User: The target is a DUF6598 domain-containing protein from Paniceae.

Target sequence: RIPSMSFTDDHTTHYSAYPMDTVQIFSVKLAATRGSLQLPLDVFGTVEVRDHIDHNRNIIFQRTRNDCQTLTEEDPYLLLAGPTRAVMFMVSSPAAVEIDLKVRGAPESEDEDLSFLVAPVTCFSTMYSCLLNCACTSKLSTLEFTLGHIISSVEATIFVRVIHGSWPDGLHGVFAAFTTGIYDDAVFLEKRVAGIGHERIVLLDSRGERLPITGDGNIKLSRRVVSVETSGKLVVRVKALEGDKQVEKETSFDPLEASSSISDLEFSFCKMEVTVFWLLISYYPEL

Starting minibinder: FDVLEFIEGIKQKMKNPEIFQKLKDDFVQQVIDVLEDNPDLSEEERIILIEFLIMIISFYEWYYG

Predicted starting complex, target first:
Amino acid sequence: RIPSMSFTDDHTTHYSAYPMDTVQIFSVKLAATRGSLQLPLDVFGTVEVRDHIDHNRNIIFQRTRNDCQTLTEEDPYLLLAGPTRAVMFMVSSPAAVEIDLKVRGAPESEDEDLSFLVAPVTCFSTMYSCLLNCACTSKLSTLEFTLGHIISSVEATIFVRVIHGSWPDGLHGVFAAFTTGIYDDAVFLEKRVAGIGHERIVLLDSRGERLPITGDGNIKLSRRVVSVETSGKLVVRVKALEGDKQVEKETSFDPLEASSSISDLEFSFCKMEVTVFWLLISYYPEL
Amino acid sequence: FDVLEFIEGIKQKMKNPEIFQKLKDDFVQQVIDVLEDNPDLSEEERIILIEFLIMIISFYEWYYG
């Protein structure tokens, strides 16, 4: 469906060769419950993006009734599974975020609706990357989406592999990305808007489970696609947590329009290789 | 007049599919009324409202039409 990158070589007429604005999804928080709903809750269902151009689903969160996520007052954040590709920012033709979340009851007939909404993903055109908070309020709950408008961006796909040693069983791991832009703070219609540089993109949080590592050492991140401003940086950060003690390692990447970048993270117990694949985000109407 | 607060109020209602489908024309008229009733809006504020108006119409036609 998307033509190959070698399809055109004329940079003056190659529309898909330019960085495009995107929407980064940082987090989705169950910020409030009402009525009979009270944390903890076993949540299942979907959060997906449909775009105007492509009928394929872009999964943000997906859990079946038999694989709920338990949300608590201490941790009310959905563990995101996406986006699986960059979400284009388009003011006049926004994508739709479809929210269909439920709370599991004792029998299935007692399942309750948590949130059922359709939100256009839009913000105002700005000259700089900035955060957007979006409250999605339904009868029994409020979801808070922390989003970002990322200007002139490329798609990064992040892989992490243990290449020496091993990750200890039972050691809690948090894998995150951070991105920067040209500007930290900004003003829009005389209102201050926050920059994107301090907002964490959680790629994997083991939360007391075993870190999901395949036989070849690949770590199965919960999500791996991040939008990166071409003038910014991508930072990949890994925390190892044991009680009150934590060790944190990070590496940074300058974005590219294609190809890959590789760097290492080293803990006393293992060495990890971080690989990032870069892709221009292309818009190409299907013929 | 607070253009962003006005827009946010309509955006919240648009998230409920039943409300949006019933009141789409009313939302369009509210934006037109704000544009007509507030001649002192800045050029930037007017552009934002016009973009929002276009977005309401185009999203409705795409998603619900």

Reply: All structures and outcomes here are computed, and none comes from a measurement.

User: What does the first round's change, I54V in the binder's third helix, do?

Reply: The modelled interaction gets weaker, so the starting design remains the current lead. Both side chains only graze target S92, and binder E51 gains a hydrogen bond to target S125. These contacts don't explain the decline.

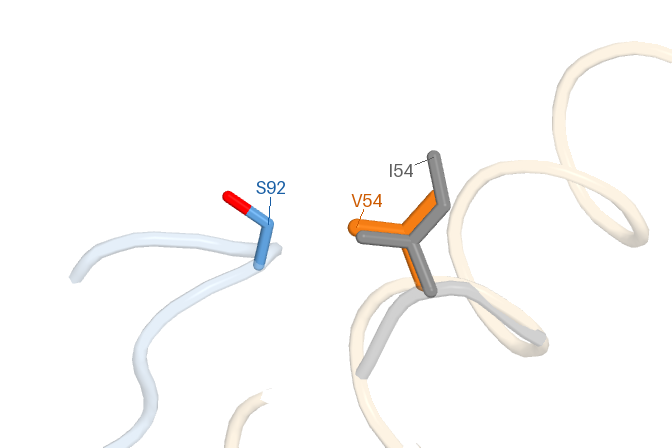
I54V near target S92, with the old side chain gray, the new one orange and target residues blue. Only one of the repeated predictions is pictured each time, with dashes for its possible hydrogen bonds; a bond that most other predictions lack is treated as absent in the text.

User: What about S58G, a turn further along?

Reply: It is predicted to be harmless, but brings no gain and is not kept. Glycine loses serine's hydrogen bond to the backbone of target S92. Elsewhere, new hydrogen bonds to target T122, S125 and L189 may compensate, although binder D2 loses its salt bridge to target K191.

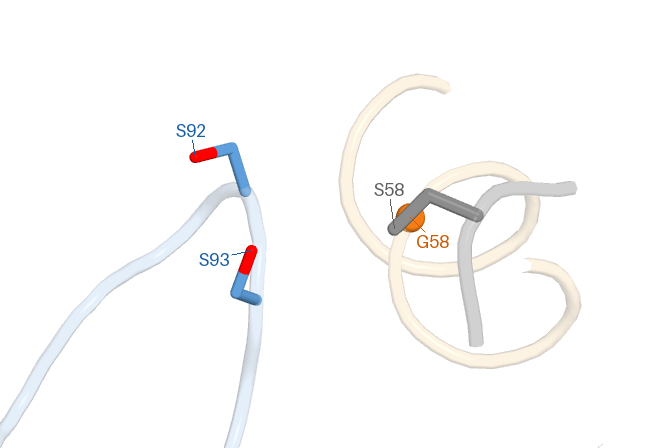
S58G beside target S92 and S93.

User: And Q12L, in the first helix?

Reply: That variant is expected to be a weaker binder. Glutamine hydrogen-bonds to the backbone of target A135, which leucine's side chain cannot do, and it finds no lasting contact instead. Backbone hydrogen bonds to target V118 and S92 also disappear, suggesting that Q12 helps seat the binder.

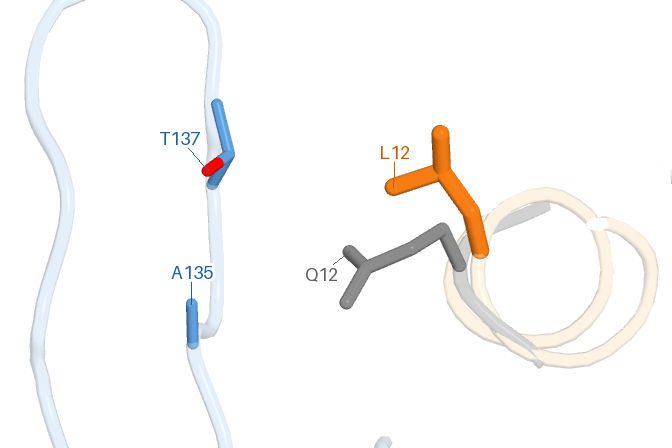
Q12L with target A135 and T137.

User: How does E51N fare in the third helix?

Reply: It is predicted to bind worse. Glutamate rests against target V91, whereas the asparagine variant cannot be placed reliably on the target. The shorter, neutral side chain may lack the reach or charge this spot needs.

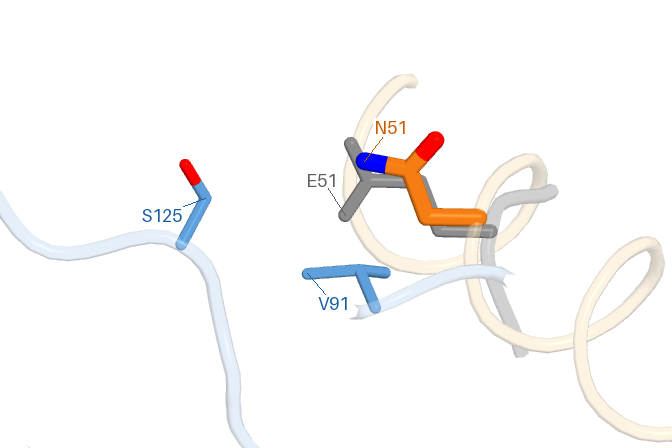
E51N near target V91 and S125.

User: What happens with L4F, early in the first helix?

Reply: The change is computed to be unfavorable. Leucine nestles against target F124, F188, L189 and K191. Phenylalanine loses F188, and binder D2's salt bridge goes too, though binder E51 gains a hydrogen bond to target S125. The ring may be too bulky here.

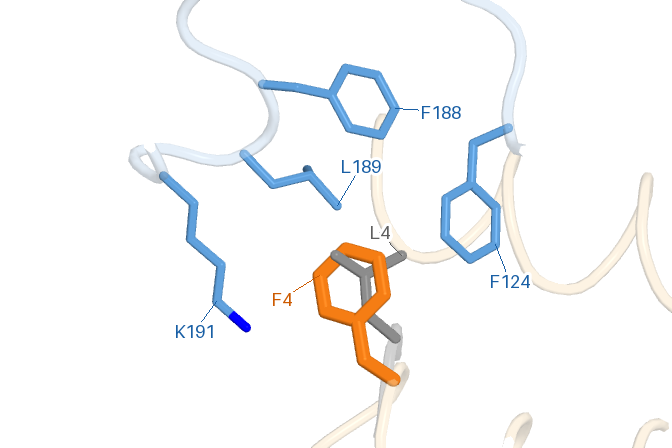
L4F among target F124, F188, L189 and K191.

User: And Y64K, at the end of the third helix?

Reply: The modelled interaction gets much weaker. Tyrosine only brushes target V118, yet with lysine the binding arrangement becomes uncertain. So light a contact doesn't explain the loss; perhaps the ring supports the binder's own fold.

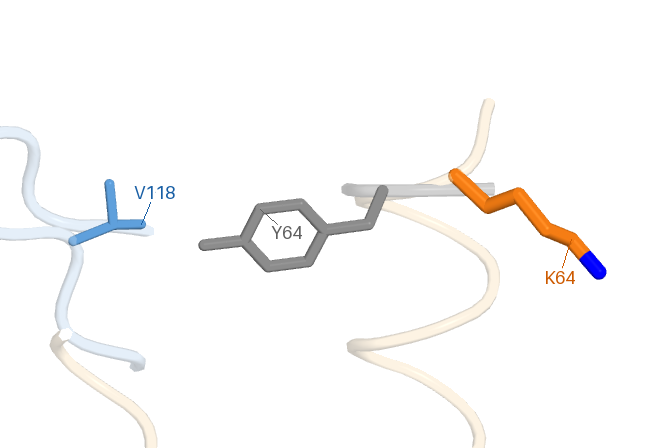
Y64K near target V118, with the variant overlaid on the earlier design's pose.

User: What does E44I do near the start of that helix?

Reply: This variant is predicted to bind worse. Glutamate lies against target L189, and although isoleucine might seem a natural partner for leucine, no dependable pose emerges. The position may need a flexible, polar side chain.

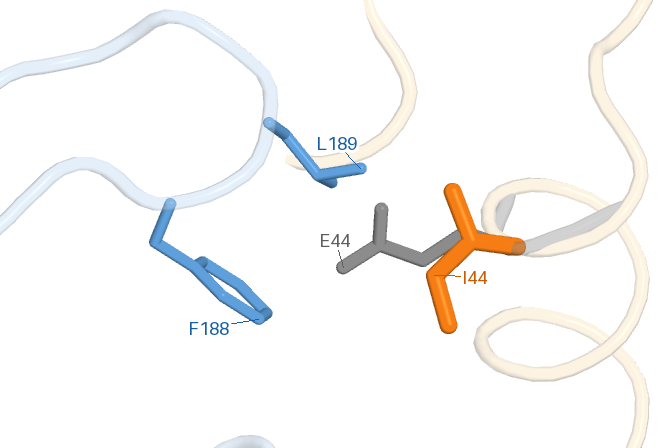
E44I near target F188 and L189, overlaid on the earlier pose.

User: Back at binder position 4, how about L4I?

Reply: Predicted binding is essentially unchanged, and leucine stays. Isoleucine keeps target F124 and L189 while letting go of F188 and K191. Given the phenylalanine result, a medium-sized aliphatic side chain seems to matter more than touching F188.

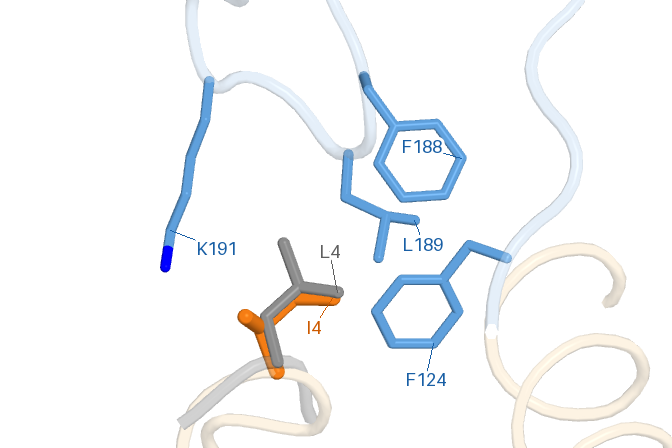
L4I with target F124, F188, L189 and K191.

User: What comes of F59E in the third helix?

Reply: It is expected to be a far weaker binder. Phenylalanine covers target P94, A96 and P120, while the glutamate variant has no trustworthy placement. Putting a charge on this nonpolar patch probably costs both packing and favorable contact with water.

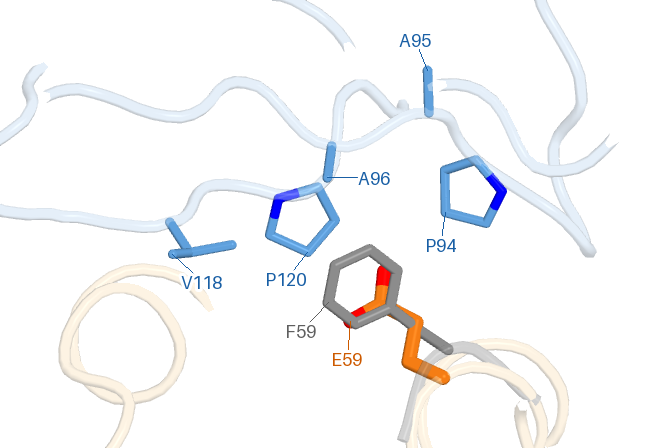
F59E by target P94, A95, A96, V118 and P120, overlaid on the earlier pose.

User: And W62H, one turn on?

Reply: The change is computed to be strongly unfavorable. Tryptophan spreads across target R50, D51, H52 and A96 and hydrogen-bonds to H52. With histidine, the pose is in doubt, likely because the smaller ring cannot span that surface.

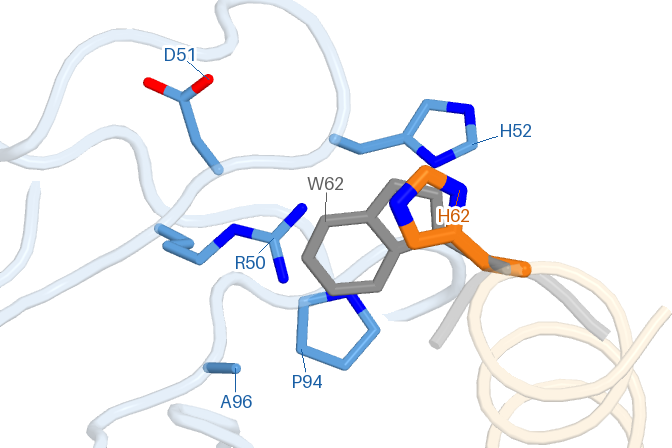
W62H by target R50, D51, H52, P94 and A96, overlaid on the earlier pose.

User: How does E45Q, also in the third helix, turn out?

Reply: It is predicted to be harmful, so the starting design is still the current lead. Glutamine settles against target L189, which glutamate hardly reaches, and the binder adds contacts with target S92, A95 and T122. Those gains don't account for the result, though the lost negative charge might.

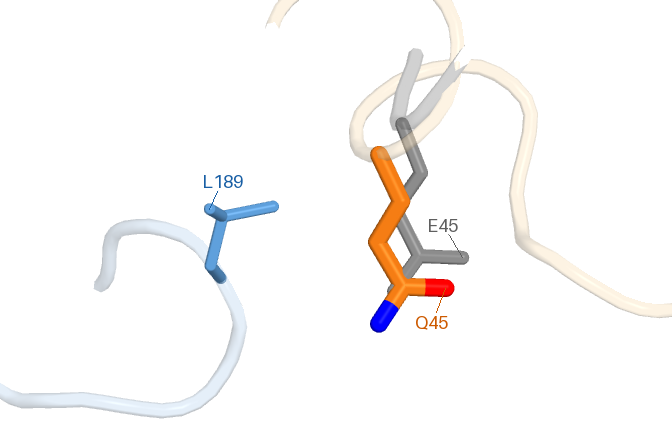
E45Q beside target L189.

User: What about K15Q in the first helix?

Reply: The modelled interaction gets much stronger, and this variant becomes the current lead. Like lysine, glutamine touches target A119 and C136 and hydrogen-bonds to the backbone of A135, while its own backbone bonds to that of V118. Contact with target L117 is lost, as is binder L4's with target F124. With no contact gained, a plausible reason is that a neutral amide is easier to bury against these largely nonpolar strands than a charge.

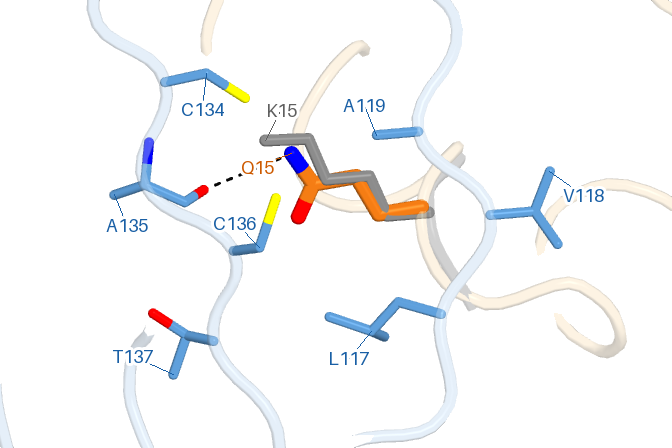
K15Q along target L117, V118, A119, C134, A135, C136 and T137.

User: What does S58T do on top of that?

Reply: It is computed to be neutral and is not carried forward. Serine now leans on target S92, while threonine only skims it. Together with glycine, this suggests that the position accepts various small residues.

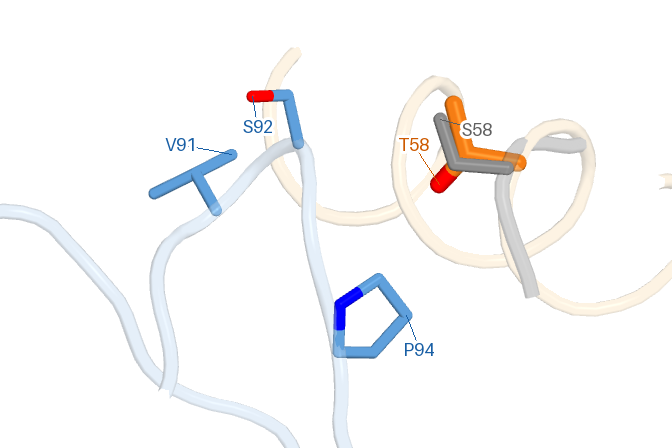
S58T near target V91, S92 and P94.

User: And K11Q in the first helix?

Reply: It is predicted to be helpful, and joins K15Q in the current lead. Lysine has no persistent target contact in the previous lead, whereas glutamine hydrogen-bonds to target T122. Its shorter, neutral side chain may hold that hydroxyl more steadily.

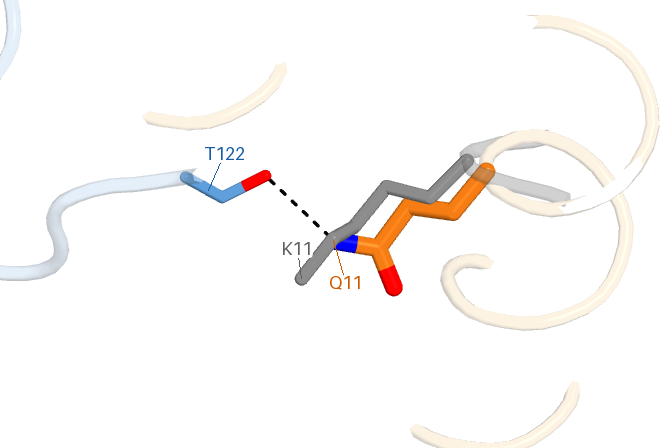
K11Q beside target T122.

User: Returning to binder position 51, what does E51M do?

Reply: The modelled interaction gets weaker. In the current lead, glutamate touches target V91, F124 and S125 and hydrogen-bonds to both the side chain and backbone of S125. Methionine retains only V91 and F124, and binder E44 loses its hydrogen bond to the backbone of target L189. Since asparagine is also unfavorable, the site seems to want both length and a polar, perhaps charged, tip.

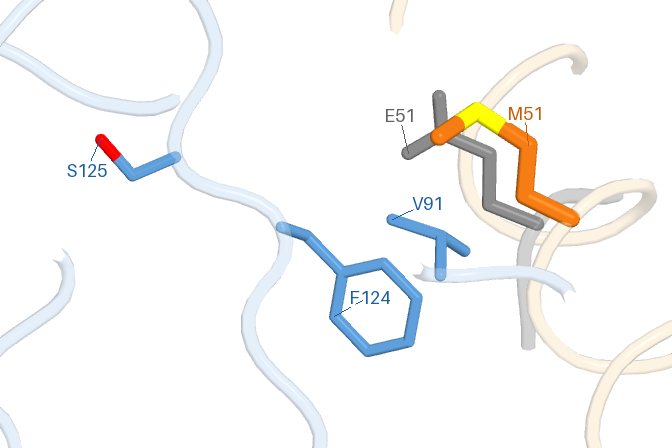
E51M with target V91, F124 and S125.

User: How about M14W in the first helix?

Reply: It is expected to be a weaker binder and is not kept. Methionine sits on target P120, and tryptophan reaches T122 as well. Binder F52 also picks up T122, while binder M55 leaves target P94 for V91 and F124. The large ring may push its neighbors into a poorer fit despite the added contacts.

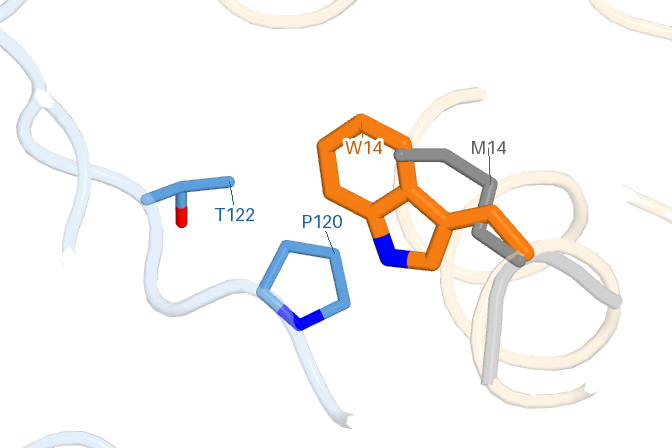
M14W against target P120 and T122.

User: Which design comes out best, and what does this target want?

Reply: The best carries K11Q and K15Q. It is predicted to bind far better than the starting design, with a confidently modelled interface.

Final sequence: FDVLEFIEGIQQKMQNPEIFQKLKDDFVQQVIDVLEDNPDLSEEERIILIEFLIMIISFYEWYYG

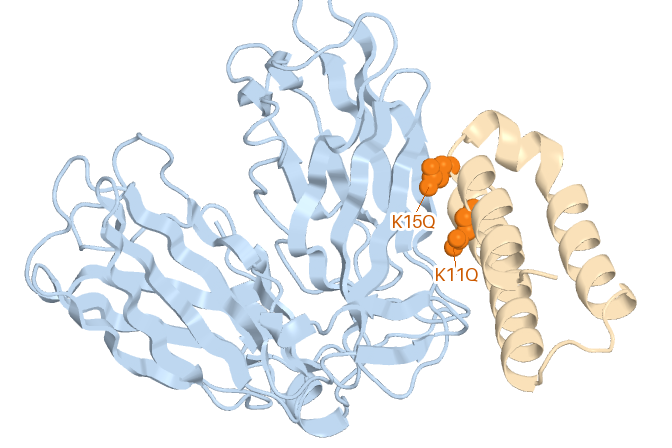
The final complex, with the target pale blue, the binder pale orange and side chains that differ from the start as orange spheres.

On the binder's first helix, the predictions favor neutral, hydrogen-bonding side chains: Q11 at target T122, Q15 along the V118 and A135 strands, and the original Q12. They also favor leucine or isoleucine at position 4, by target L189, and methionine over tryptophan at 14.

On the third helix, they favor large aromatics, with F59 on target P94, A96 and P120, and W62 across R50 to H52. Glutamate is preferred at 44 and 45, near target L189, and at 51, where it reaches S125. I54 and Y64 are worth retaining, while 58 tolerates small substitutions. Binder I48, M55 and Y63 also line the modelled interface, but no round tests them.

The predictions argue against lysine at 11, 15 or 64, a negative charge at 59, a smaller ring at 62, bulky rings at 4 or 14, and nonpolar replacements at 12, 44 or 51.